# A minibinder against a Mycobacteriales IS110-like transposase protein

The target was the transposase IS110-like N-terminal domain-containing protein from Mycobacteriales.

Target sequence, possibly a single domain: MAWTLGIDVAVRAEHQATLARDGATVWRGRKFWTRPADLERLWADLDLPDPAELTVVVEPTRNAWIVLAEWFRRHGARVAMVPQIR

Starting binder: QREEINIRLISIIFHDLKGQGKIHVAGQELYDKDDNLVSQKEFERLGKKVAKEKGLEYDLITPINQ

Nothing was measured in the laboratory; all structures and binding outcomes are a model's predictions.

## Trial 1: R2M

Binder loop residue R2 only grazed target T4 and V57. Predicted binding with R2M was about level with the start, which remained the running best. Methionine settled against V57, apparently adding little.

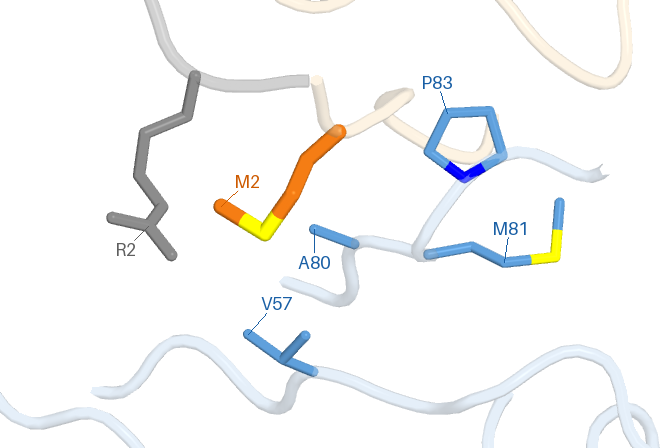
R2M, with the old binder overlaid on the new pose, showing the old side chain in gray, the new in orange and target V57, A80, M81 and P83 in blue. Each close-up shows one of several predicted models, with close polar atoms joined by dashes; the text follows the consensus of the predictions, so the two can differ.

## Trial 2: F43R

F43, in the binder's second helix, rested against target I66. F43R gave a far worse predicted binder and was dropped. No reliable pose emerged, but a charged group probably suited this hydrophobic contact poorly.

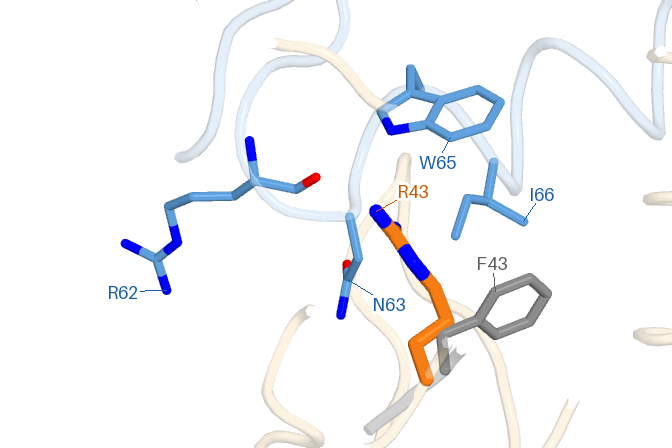
F43R overlaid on the earlier pose, near target W65 and I66.

## Trial 3: I7S+Q40N

I7, in the binder's first helix, touched target R73 and V79; Q40, in the second, lay against target W65 and hydrogen-bonded to it. The variant was predicted to bind more strongly and became the running best.

S7 kept only R73, while binder I5 picked up V79. N40 retained W65 and added a hydrogen bond to the target's R62 backbone. Either that bond or reduced crowding at position 7 could have helped.

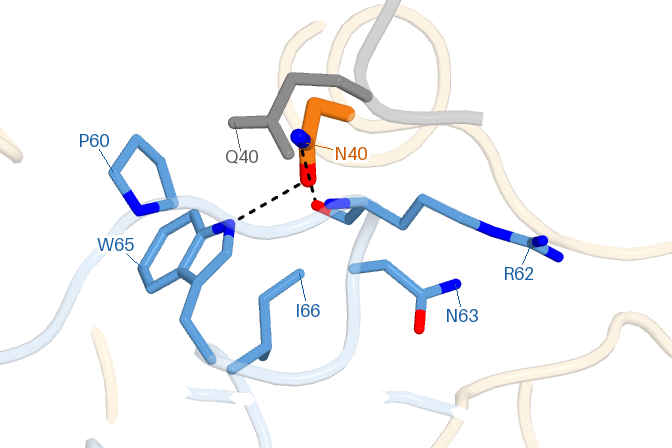
Q40N beside target R62 and W65.

## Trial 4: E3L+E29R+L37V

In the binder's strands, E3 hydrogen-bonded backbone to backbone with target M81, while E29 touched target V11, N63 and A64 and formed a salt bridge with R62. Binder loop residue L37 skimmed R62 and N63. These changes greatly impaired predicted binding and were discarded. The variant could not be placed confidently; a positive charge facing R62 was one plausible cause.

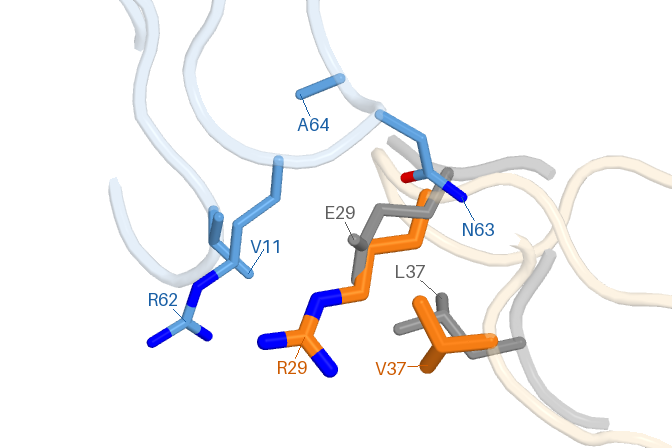
E29R+L37V near target V11, R62, N63 and A64.

## Trial 5: R2M

Binder R2 now lay against target V57. R2M left modelled binding neither much tighter nor much looser, and was not kept. Methionine seemed simply to replace arginine's contact, while binder F14 lost target I66.

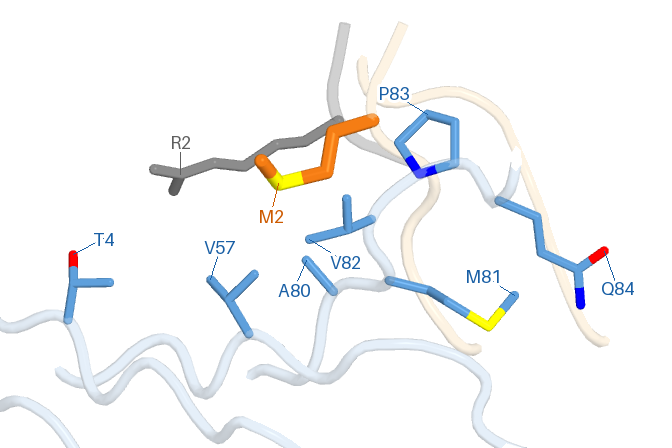
R2M near target V57, A80 and V82.

## Trial 6: E3V+Q28S+E29D

Binder loop residue Q28 hydrogen-bonded to the target backbone at A10, V11, A13 and T34. It also bonded to target H15 and T34, nestling against both and W33. Binder E3 paired with target M81, and E29 bridged to target R62.

The prediction was a large regression, so the running best stood. No dependable pose was found. Shorter side chains at 28 and 29 may have failed to reach their partners, though neither change was isolated.

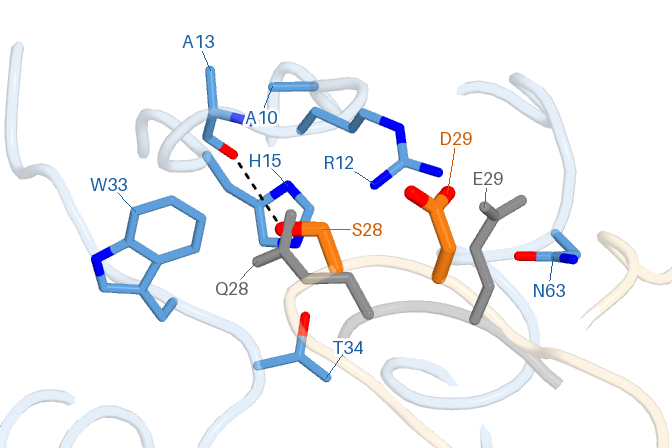
Q28S+E29D near target A10, H15, W33, T34 and N63.

## Trial 7: I10L

I10, in the binder's first helix, brushed target W65, I66, A69, E70 and R73. I10L gave a far better predicted binder and was carried forward.

Leucine sat against target A69; binder R2 and I5 gained target A80, and S7 gained target V79. Leucine branches farther from the backbone than isoleucine and favors helices more, which probably helped the surrounding region seat closely.

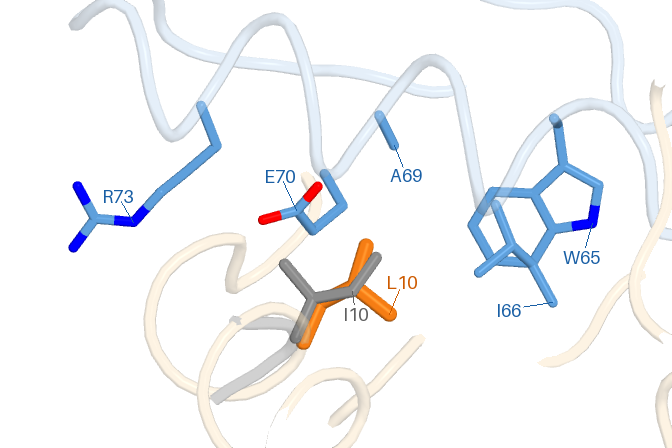
I10L beside target W65, A69, E70 and R73.

## Trial 8: S7N+F43Y

Binder S7 touched target R73 and V79, and binder F43 touched target I66. The variant was computed to bind far less strongly than the running best and was set aside.

N7 traded V79 for a hydrogen bond to the target's A77 backbone, while Y43 kept I66. Target R73 exchanged binder R8 for S11. Extra bulk at 7 or a hydroxyl near a hydrophobic contact may have outweighed the new bonding.

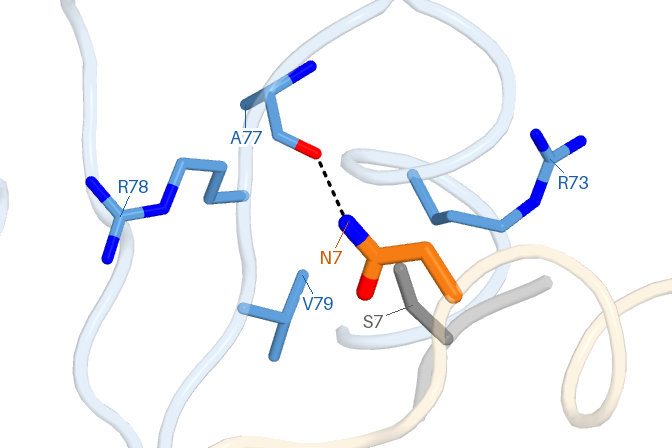
S7N near target R73, A77 and V79.

## Trial 9: R2Y+I61V

Binder R2 contacted target T55, V57 and A80; I61, in the binder's fourth strand, grazed target W65 and M81. The pair sharply impaired predicted binding and was rejected.

Y2 met target V57 and V82, and V61 met M81. Binder S7 lost target V79, and binder P63 lost target P60 and W65, but these shifts did not clearly explain so large a drop.

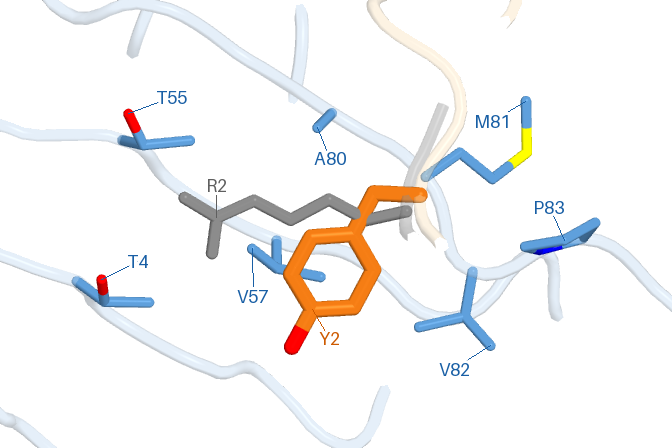
R2Y near target T55, V57, A80 and V82.

## Trial 10: G27A+P63A

Binder loop residue G27 scarcely reached target T34, whereas fourth-strand P63 rested on target P60, W65 and M81. G27A+P63A was expected to bind much more loosely and was not kept.

A27 gained nothing, A63 had no lasting contact, and binder I64 lost its backbone hydrogen bond to target Q84. Losing either proline's rigid ring or glycine's backbone freedom beside Q28 could have been responsible.

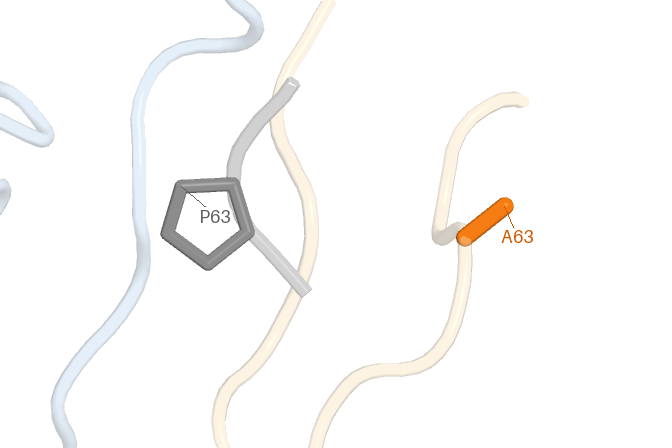
P63A, with the old binder overlaid on the new pose and no target residue near enough to draw.

## Trial 11: S7G

Binder S7 still touched target R73 and V79. S7G brought essentially no predicted difference, so serine stayed. Glycine's backbone hydrogen-bonded to R73, and binder L10 gained target E70, perhaps offsetting binder P63's loss of target P60 and W65.

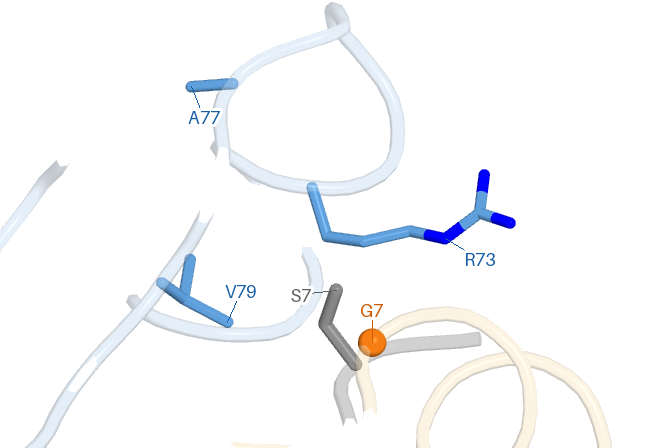
S7G near target R73, A77 and V79.

## Trial 12: E29W+L37F

Binder E29 lay against target V11 and R62 through A64, salt-bridging to R62; binder L37 lightly touched R62 and N63. The predicted result was a far worse binder, and both changes were dropped.

W29 contacted target V9, V11, R62 and A64, and F37 leaned on R62 and N63. However, the salt bridge vanished, as did binder Q28's bonds to target A10 and V11. Aromatic bulk apparently could not replace those polar interactions.

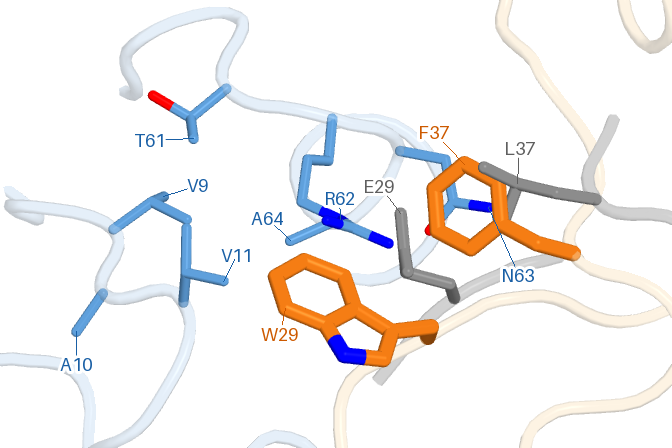
E29W+L37F near target V9, V11, R62 and N63.

## Trial 13: R2M+E3Y+S7G

On the binder, R2 touched target T55, V57 and A80, E3 paired with target M81, and S7 met target R73 and V79. The variant was predicted to bind more strongly and became the running best.

M2 contacted target V57, A80 and V82, Y3 preserved the backbone pairing, and G7's backbone bonded to R73. Binder L10 gained target E70, and binder H15 gained a hydrogen bond to target R74. R2M and S7G had each been neutral alone, suggesting a benefit from E3Y or from the combination.

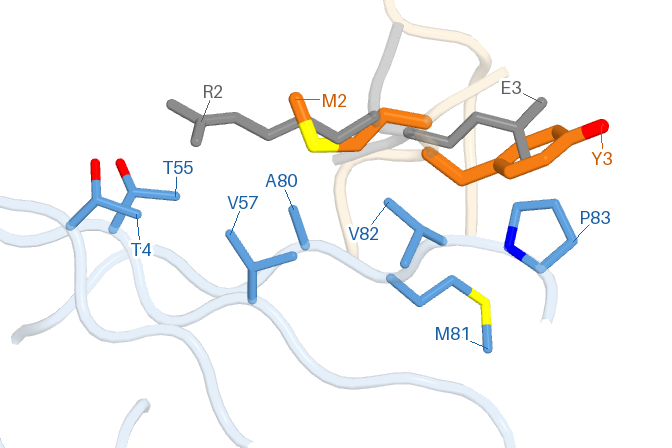
R2M+E3Y near target V57, A80, M81 and V82.

## Trial 14: R8E

R8, in the binder's first helix, made only glancing contact with target R73. R8E hardly moved predicted binding and was not adopted. E8 also stayed marginal, probably too peripheral for the opposite charge to matter. Binder F14 regained target I66, while binder H15 lost target R74.

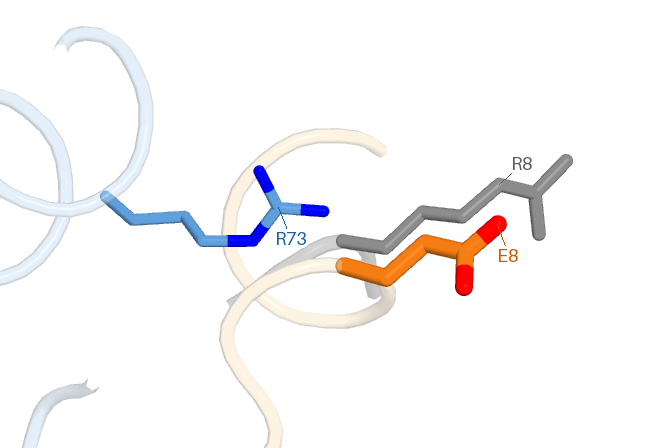
R8E near target R73.

## Trial 15: G7M

Binder G7 bonded through its backbone to target R73. G7M made for looser modelled binding, so glycine stayed. Methionine touched target R73 and V79, but that backbone bond disappeared, along with binder L10's contact with target E70 and binder H15's bond to target R74. A large side chain may have nudged the helix away.

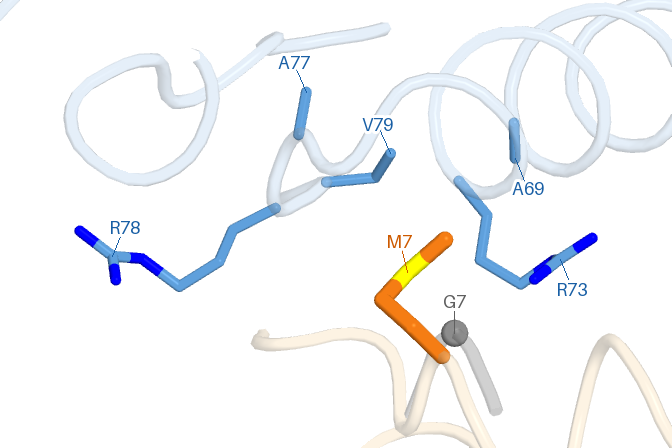
G7M near target A69, R73 and V79.

## Trial 16: H15F+Q28E

H15, in the binder's first helix, hydrogen-bonded to target E70 and R74; binder Q28 held its network around target A10 and T34. Predicted binding regressed steeply, leaving the running best in place.

The pose shifted, with F15 merely brushing R74 and E28 lying against target A64. Glutamate lacks glutamine's hydrogen-bond donor, and phenylalanine lacks histidine's polar nitrogens, so either change could have contributed.

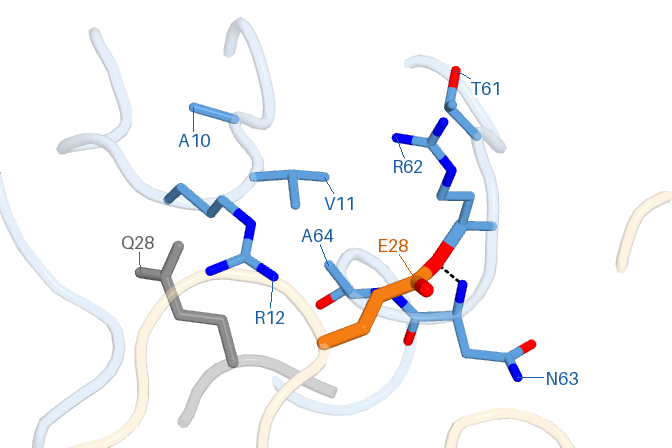
Q28E near target A10, V11, R62 and A64.

## Trial 17: I5F+E29W+L30V

I5, in the binder's first strand, touched target W65 and V79 through M81, pairing with V79's backbone. In its third strand, E29 bridged to target R62, while L30 contacted target N63, I66 and V67 and bonded through its backbone to N63.

The combination gave a far worse predicted binder and was discarded. Without a trustworthy pose, crowding at 5, a lost salt bridge at 29 and shorter reach at 30 all remained possible causes.

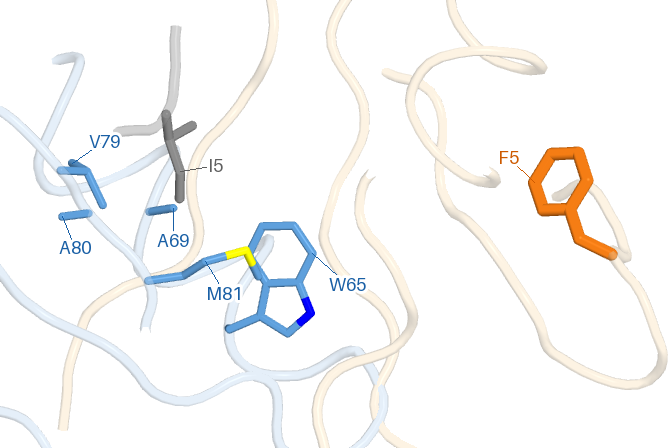
I5F overlaid on the earlier pose, near target W65, V79 and M81.

## The overall best design

The best design came from trial 13 and carried R2M+E3Y+I7G+I10L+Q40N. It was predicted to bind far better than the start, with a confidently modelled interface.

Final binder: QMYEINGRLLSIIFHDLKGQGKIHVAGQELYDKDDNLVSNKEFERLGKKVAKEKGLEYDLITPINQ

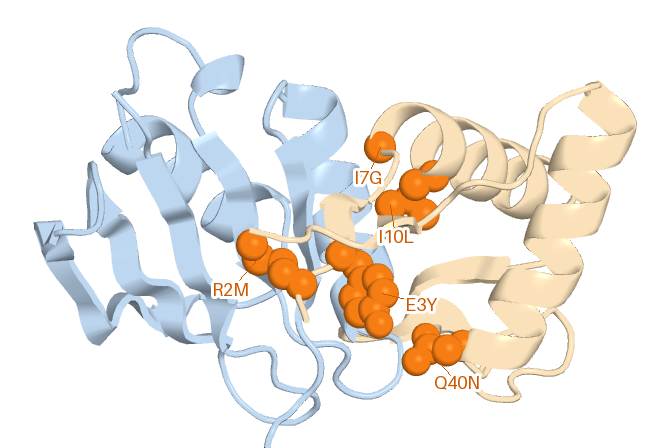
The final complex, with the target pale blue, the binder pale orange and side chains differing from the start as orange spheres.

## What this target wants from a binder

Along the target helix from A64 to R74, the predictions favored well-fitted hydrophobic side chains, most clearly binder L10 against target A69 and binder F43 against target I66. Binder F14, V25 and L30 also lined this helix, while H15 and N40 supplied hydrogen bonds. Binder position 7 did best small, as glycine or serine.

At the target's loops, the favored designs kept binder Q28's amide for hydrogen bonding and E29's negative charge beside target R62. Along target V79 to M81, they kept backbone pairing through binder positions 3 and 5, with isoleucine at 5. These preferences were less certain, because those positions changed only in combinations.

The predictions argued against arginine at binder position 43 and bulk at 7. More tentatively, they disfavored shortening or charging Q28, shortening E29 or removing its negative charge, and replacing G27 and P63 together. Added contact area was no predicted advantage when it came at the cost of the polar network.